# Mutating a nanobody against a GreA/GreB family elongation factor

The target was a GreA/GreB family elongation factor from Gammaproteobacteria.

Target sequence: MPTLNIIADTPADQERVFFSAWVLLENDKGEELLYRIMGADEFEMDKRYISLDSPLAQALLKKTFADQVQIRNEFQEIQYTVVDIQYGTEFIAD

Starting nanobody, numbered sequentially rather than by an antibody scheme: QVQLQESGGGLVQAGGSLRLSCAASGNISKIRAMGWYRQAPGKEREFVAAISRGGRTAYADSVKGRFTISRDNAKNTVYLQMNSLKPEDTAVYYCASLGYKYWGQGTQVTVSS

Predicted complex (target, then binder):
Amino acid sequence: MPTLNIIADTPADQERVFFSAWVLLENDKGEELLYRIMGADEFEMDKRYISLDSPLAQALLKKTFADQVQIRNEFQEIQYTVVDIQYGTEFIAD
Amino acid sequence: QVQLQESGGGLVQAGGSLRLSCAASGNISKIRAMGWYRQAPGKEREFVAAISRGGRTAYADSVKGRFTISRDNAKNTVYLQMNSLKPEDTAVYYCASLGYKYWGQGTQVTVSS
């Protein structure tokens, strides 16, 4: 039986946002939002998963603690700050 | 609610050092990270440094190697050690929760040439 492909290992630089990262964000209204960046065939498995192709995930790539990203839509511009980054199957709340 | 109080600002000659403190009080269990921001006259507020509850740190490029952020969890206090100060570091320094929900009133740092 061929070896199953393992979902990608955690990156060597776990201080930055890459594929499979859990990213804890805080918006400019003080709301916390938790997402995990996953592939197009995986993102529907969990409401917190977002596709790597999404505008938010693209803006978050390579960002690190305390970095900010800005997402603009037709109605408003939302600023997010990276508060935490974790790799693994679950996000460990403090 | 949360109150943040800065202290330690003042007047210092270029090349000197200052240590800023930010004491947090109130319902602080929900603050995951705190940081320092600064605003010089006529300029937009800019990020200086941040520290998470777990000790992860970040610095603006303009202060790397000169400033050190630290925290004392028992005192709920975050510190900014500022060394090799330059006139360009002159600003009001604000302590804030990361994400900007809570802010202190600011402390003036003035670096004379």
């Amino acid at each position: 039986m061929p070896t199953l492909n393992i979902i990608a290992d955690t990156p060597a630089d776990q201080e930055r946002v890459f594929f499979s990262a859990w990213v804890l964000l805080e918006n400019d209204k003080g709301e916390e939002l938790l997402y995990r960046i996953m592939g197009a065939d995986e993102f529907e498995m969990d409401k917190r998963y977002i596709s790597l192709d999404s505008p938010l995930a693209q803006a978050l790539l390579k960002k690190t603690f305390a970095d900010q990203v800005q997402i603009r839509n037709e109605f408003q511009e939302i600023q997010y700050t990276v508060v935490d980054i974790q790799y693994g199957t679950e996000f460990i709340a403090d | 609610q949360v109150q943040l109080q800065e202290s330690g600002g003042g007047l210092v000659q270029a090349g000197g050092s200052l240590r800023l403190s930010c004491a947090a009080s109130g319902n602080i269990s929900k603050i995951r990270a705190m940081g320092w921001y600064r605003q010089a006259p006529g300029k937009e507020r800019e990020f200086v440094a941040a520290i998470s509850r777990g000790g992860r740190t970040a610095y603006a490029d303009s202060v790397k190697g000169r400033f050190t952020i630290s925290r004392d969890n028992a005192k709920n206090t975050v510190y900014l050690q500022m060394n090799s100060l330059k006139p360009e570091d002159t600003a009001v320094y604000y302590c804030a929760s990361l994400g900007y929900k809570y802010w202190g009133q600011g402390t003036q740092v003035t670096v004379s040439s």

All structures and binding effects below came from computation, not measurement.

## 1. Ile51, Ala58 and Gly99

The variant with tyrosine in place of both Ile51 and Ala58, and threonine in place of Gly99, showed a predicted loss in affinity. In the starting binder's CDR2, Ala58 rested against the target's Phe65 and Ile51 only grazed it, while Gly99 in CDR3 brushed the target's Glu26 and Asn27. The variant could not be placed reliably, so no new contacts explained the loss. The starting design remained the parent sequence.

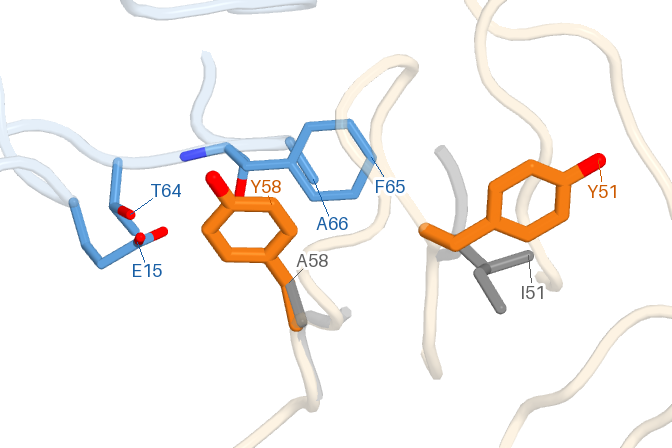
Tyrosines in place of Ile51 and Ala58, overlaid on the earlier pose near target Phe65 and Ala66, with old side chains gray, new ones orange and target residues blue. Dashes in these pictures mark polar contacts in a single prediction; the text counts only contacts that most of the models share.

## 2. Ser52

The predicted consequence of alanine in place of Ser52 was preserved binding. Both side chains lay against the target's Phe65, suggesting that the hydroxyl contributed little at this CDR2 position. The mutation was not kept.

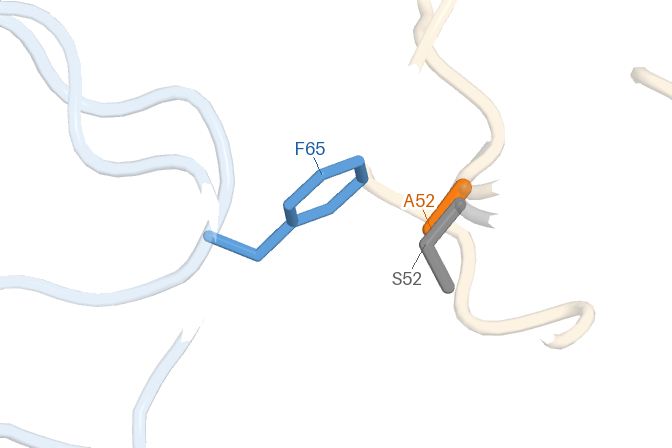
Alanine in place of Ser52, beside target Phe65.

## 3. Ser52, Arg56 and Gly99

With asparagine in place of Ser52, isoleucine in place of Arg56 and methionine in place of Gly99, the binder was expected to bind about as tightly. Asn52 stayed on the target's Phe65 and added hydrogen bonds to its Asp84 and Val83 backbone, while Met99 leaned on its Glu26. Ile56 still touched Phe65 but gave up the arginine's salt bridges to target Glu15 and Asp84 and its hydrogen bond to the Ile85 backbone. Gains and losses may have cancelled, and the parent sequence stood.

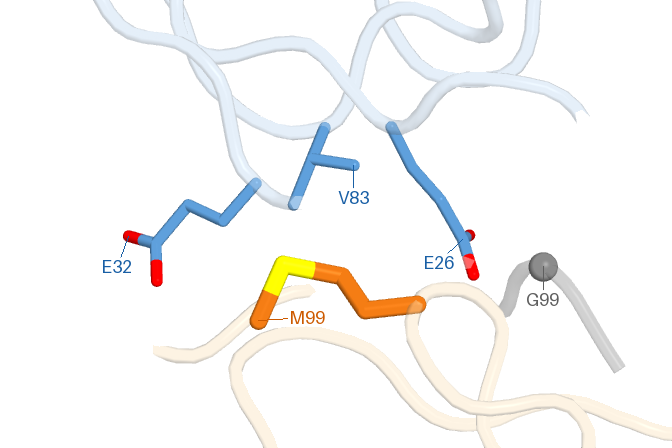
Methionine in place of Gly99 near target Glu26, Glu32 and Val83, with the old binder overlaid on the new pose.

## 4. Ser52

Calculations indicated that threonine in place of Ser52 disfavored complex formation. Threonine met the target's Phe65 just as serine had, so the contacts did not explain the drop. Its branch close to the backbone may have fitted awkwardly. It was discarded.

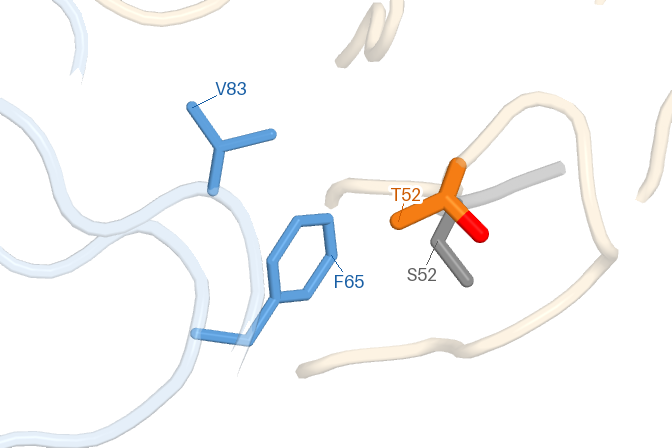
Threonine in place of Ser52, near target Phe65 and Val83.

## 5. Ile31, Arg32 and Ser52

With phenylalanine in place of Ile31, tyrosine in place of Arg32 and asparagine in place of Ser52, predicted affinity increased greatly. In CDR1, Tyr32 gave up the arginine's salt bridge to target Glu32, kept the packing on Leu24 and Val83, and both touched and hydrogen-bonded to Asp84. Tyrosine suits such a mixed surface, offering a ring to nonpolar residues and a hydroxyl to the acid. Asn52 again bonded to target Asp84 and the Val83 backbone, whereas position 31 made no lasting contact before or after.

Elsewhere, the binder's Ala33 gained contact with target Val83, Leu98 a backbone hydrogen bond to Thr81, and Lys101 contact with Lys29, though Arg56 lost its salt bridge to Asp84. No mutation could be credited alone, and all three entered the parent sequence.

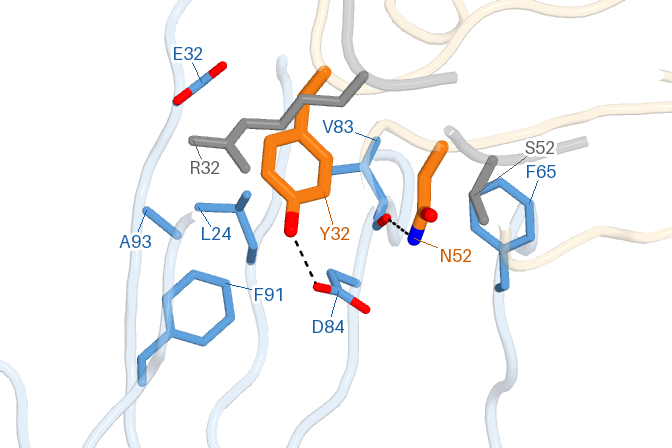
Tyrosine in place of Arg32 and asparagine in place of Ser52, near target Leu24, Glu32, Phe65, Val83 and Asp84.

## 6. Asn52, Arg56 and Gly99

Given leucine in place of both Asn52 and Gly99, and tryptophan in place of Arg56, predicted binding dropped sharply. No trustworthy pose emerged. Leucine's side chain could not have reproduced Asn52's hydrogen bonds to target Val83 and Asp84, and tryptophan removed a positive charge beside target Glu15. Leu99 added bulk where glycine had skimmed the surface. Any of these might have mattered, and none was kept.

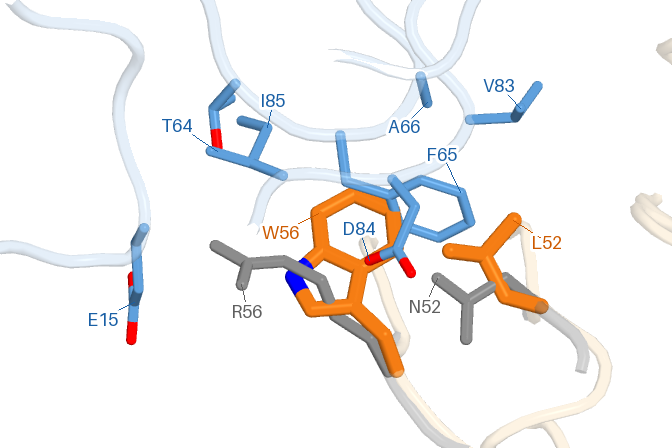
Tryptophan in place of Arg56 and leucine in place of Asn52, overlaid on the earlier pose near target Glu15, Phe65, Val83 and Asp84.

## 7. Ala33, Ala58 and Lys101

Serine in place of Ala33, phenylalanine in place of Ala58 and histidine in place of Lys101 together gave a computed loss in affinity. Ser33 hydrogen-bonded to target Glu26 and stayed on Val83 but left Phe65, which position 58 still touched. His101 met target Asp28, whereas the lysine had packed on Lys29 and bonded to its backbone.

The whole pose shifted. The binder's Arg53 reached target Glu32, and Tyr32 left target Leu24, Val83 and Asp84 for Lys29 and Gly30. The new contacts apparently did not repay that displacement, and the parent sequence was retained.

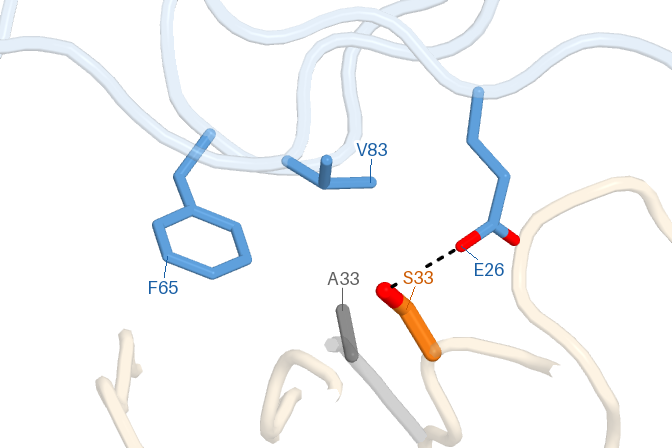
Serine in place of Ala33, near target Glu26, Phe65 and Val83.

## 8. Gly54

Arginine in place of Gly54 resulted in strengthened binding in the model. The CDR2 glycine had made no stable contact, but arginine formed a salt bridge with target Asp84 and lay against Gln86 and Asp94. A long, positive side chain plausibly suited this acidic patch. The binder's Tyr32 also gained packing and a backbone hydrogen bond at target Ala93, and Arg56 bonded to target Thr64. This variant became the parent sequence.

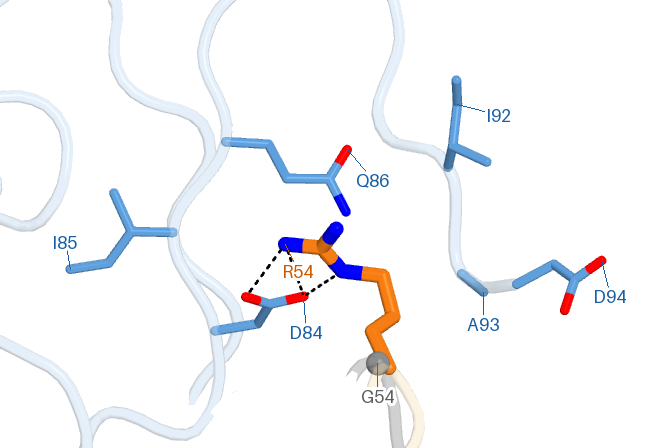
Arginine in place of Gly54, near target Asp84, Gln86 and Asp94.

## 9. Arg54, Thr57 and Leu98

With lysine in place of Arg54, isoleucine in place of Thr57 and tyrosine in place of Leu98, the binder was expected to bind less tightly. Lys54 lost the salt bridge to target Asp84, bonding instead to the backbone of Ile92 and Asp94. Position 57 hardly reached target Phe65 either way. In CDR3, Tyr98 kept contact with target Ala66, Thr81 and Val83, but lost the leucine's packing on Phe65 and backbone hydrogen bond to Thr81.

The binder's Arg56 also moved toward target Asp84 and Ile85, losing packing and a backbone bond at Glu15. The causes could not be separated, and nothing was carried forward.

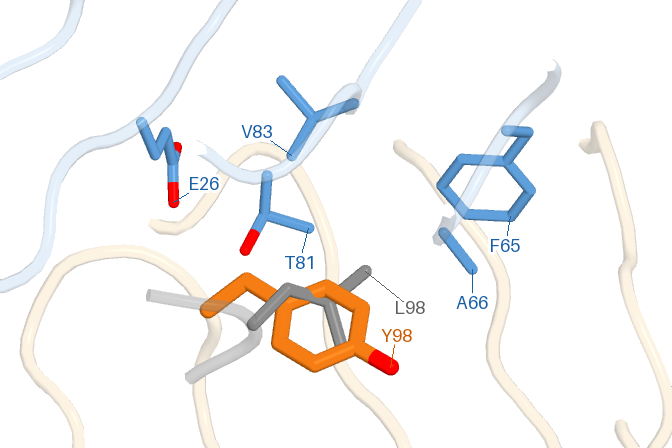
Tyrosine in place of Leu98, near target Phe65, Ala66, Thr81 and Val83.

## 10. Arg56

Calculations indicated that lysine in place of Arg56 was roughly neutral toward complex formation. Lysine kept the salt bridge to target Glu15 and the packing on Phe65, while dropping the hydrogen bonds to Thr64 and the Glu15 backbone. Those bonds therefore seemed dispensable. The parent sequence kept its arginine.

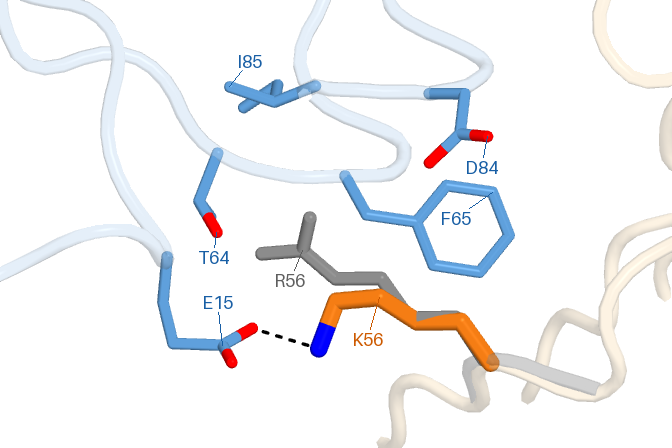
Lysine in place of Arg56, near target Glu15, Thr64 and Phe65.

## 11. Ala33

With arginine in place of Ala33, predicted affinity decreased greatly. Alanine had sat against target Phe65 and Val83. Arginine left Phe65 and formed salt bridges with Glu26 and Glu32, while the binder's neighboring Tyr32 lost its packing on target Leu24 and Val83 and its hydrogen bond to Asp84. The charge pairs probably came at the price of a close fit, and the mutation was dropped.

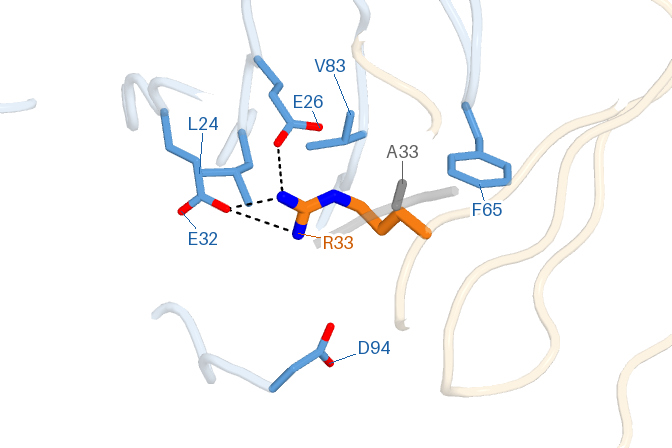
Arginine in place of Ala33, near target Glu26, Glu32, Phe65 and Val83.

## 12. Ala50, Ala58 and Tyr100

Given leucine in place of both Ala50 and Ala58, and serine in place of Tyr100, modelled binding fell. Both leucines touched target Phe65, as the alanines had, but Ser100 lost the tyrosine's packing and hydrogen bond with target Gln68. The binder's framework Phe47 also left target Ala66, and backbone hydrogen bonds from Arg56 to target Glu15 and Leu98 to target Thr81 disappeared. Crowding around Phe65, the lost Gln68 contact, or both could have been responsible. The parent sequence was unchanged.

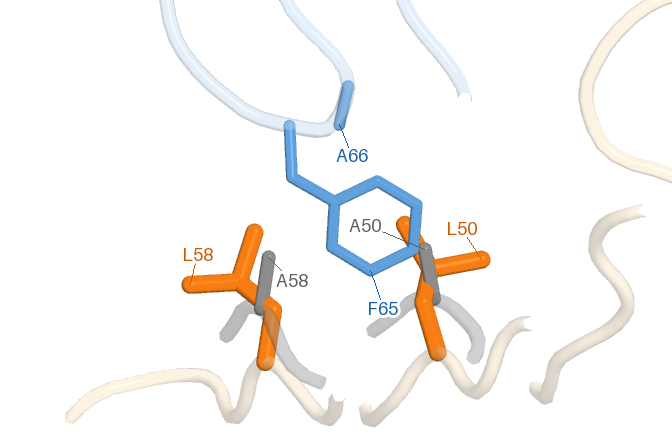
Leucines in place of Ala50 and Ala58, near target Phe65 and Ala66.

## 13. Asn52

The variant with glutamine in place of Asn52 came out with a predicted loss in affinity. Glutamine still touched target Phe65 and bonded to Asp84, but missed the Val83 backbone, and the binder's Tyr32 lost hold of target Ala93. One extra methylene seemingly put the amide out of register, so asparagine stayed.

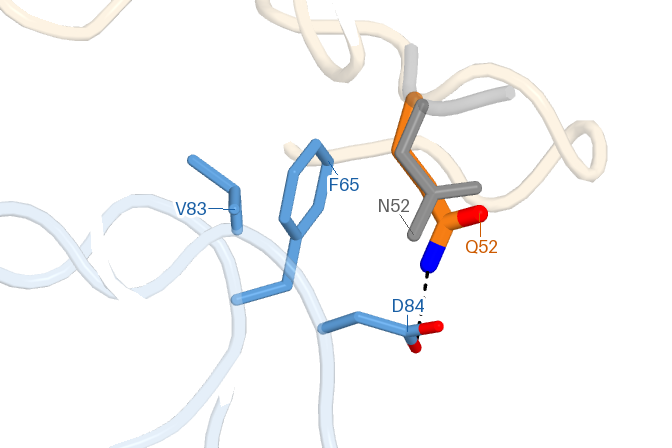
Glutamine in place of Asn52, near target Phe65, Val83 and Asp84.

## 14. Tyr100

The computed consequence of arginine in place of Tyr100 was strengthened binding. Both residues packed against and hydrogen-bonded to target Gln68, so that contact alone did not explain the gain. Elsewhere in CDR3, Ser97 gained a hydrogen bond to target Glu26 and Lys101 reached target Asp28. The loop may have settled better, perhaps helped by added positive charge facing an acidic target. Arg100 joined the parent sequence.

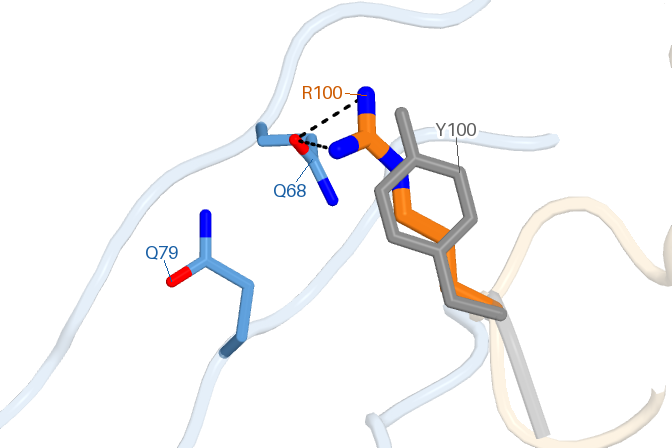
Arginine in place of Tyr100, near target Gln68 and Gln79.

## 15. Ala50

With methionine in place of Ala50, the binder was expected to bind less tightly. Methionine reached beyond target Phe65 to Ala66 and Thr81, but the binder's Leu98 lost contact with Phe65 and Ala66, and Ser97 lost its bond to target Glu26. The longer side chain apparently competed for space that CDR3 already filled, and it was not kept.

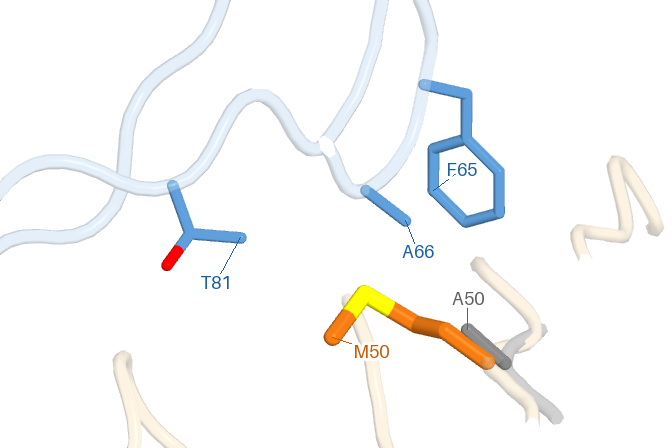
Methionine in place of Ala50, near target Phe65, Ala66 and Thr81.

## 16. Ala33

Calculations indicated that methionine in place of Ala33 strongly disfavored complex formation. It retained the alanine's contacts with target Phe65 and Val83 and added Ala66. However, the binder's Leu98 came off target Phe65, Tyr32 off Ala93, and Ser97 lost its bond to Glu26. Since charged and nonpolar long side chains both fared badly here, size was the likely problem. Ala33 stayed.

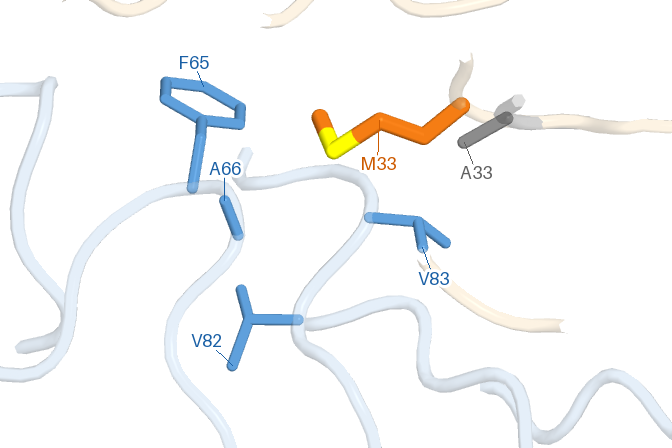
Methionine in place of Ala33, near target Phe65, Ala66 and Val83.

## What this target wanted from a binder

The best design was variant 14, carrying Phe31, Tyr32, Asn52, Arg54 and Arg100. It was predicted to bind far better than the start, with a confidently modelled interface.

Final sequence: QVQLQESGGGLVQAGGSLRLSCAASGNISKFYAMGWYRQAPGKEREFVAAINRRGRTAYADSVKGRFTISRDNAKNTVYLQMNSLKPEDTAVYYCASLGRKYWGQGTQVTVSS

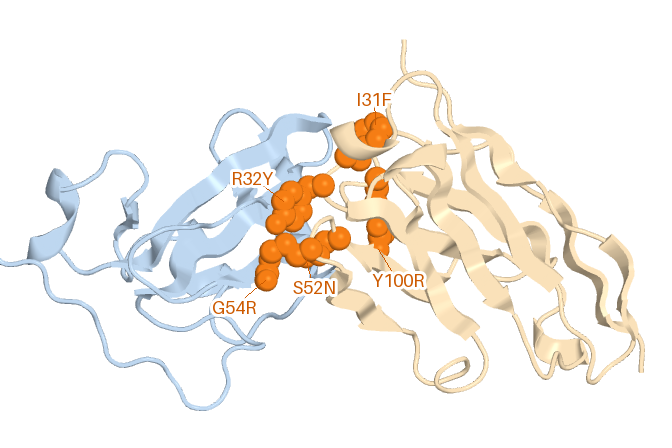
The final complex, with the target pale blue, the binder pale orange and side chains that differ from the start as orange spheres.

The predictions favored a close nonpolar fit around the target's Phe65, Ala66 and Val83, supplied by the binder's Leu98, Phe47 and alanines at 33, 50 and 58. Those alanines were best left small. Every variant enlarging one fared worse, although position 58 was never tested alone.

Around that core, the predictions favored well-placed hydrogen bonds and positive charge. The binder's Tyr32, Asn52 and Arg54 converged on target Asp84, with asparagine the right length to reach the Val83 backbone too. Either arginine or lysine at binder position 56 served target Glu15, and arginine outperformed tyrosine at position 100 beside target Gln68.

The things to avoid were threonine or glutamine at binder position 52, and extra bulk that displaced Tyr32 or Leu98. In these models, even new salt bridges or wider packing did not make up for unseating those neighbors.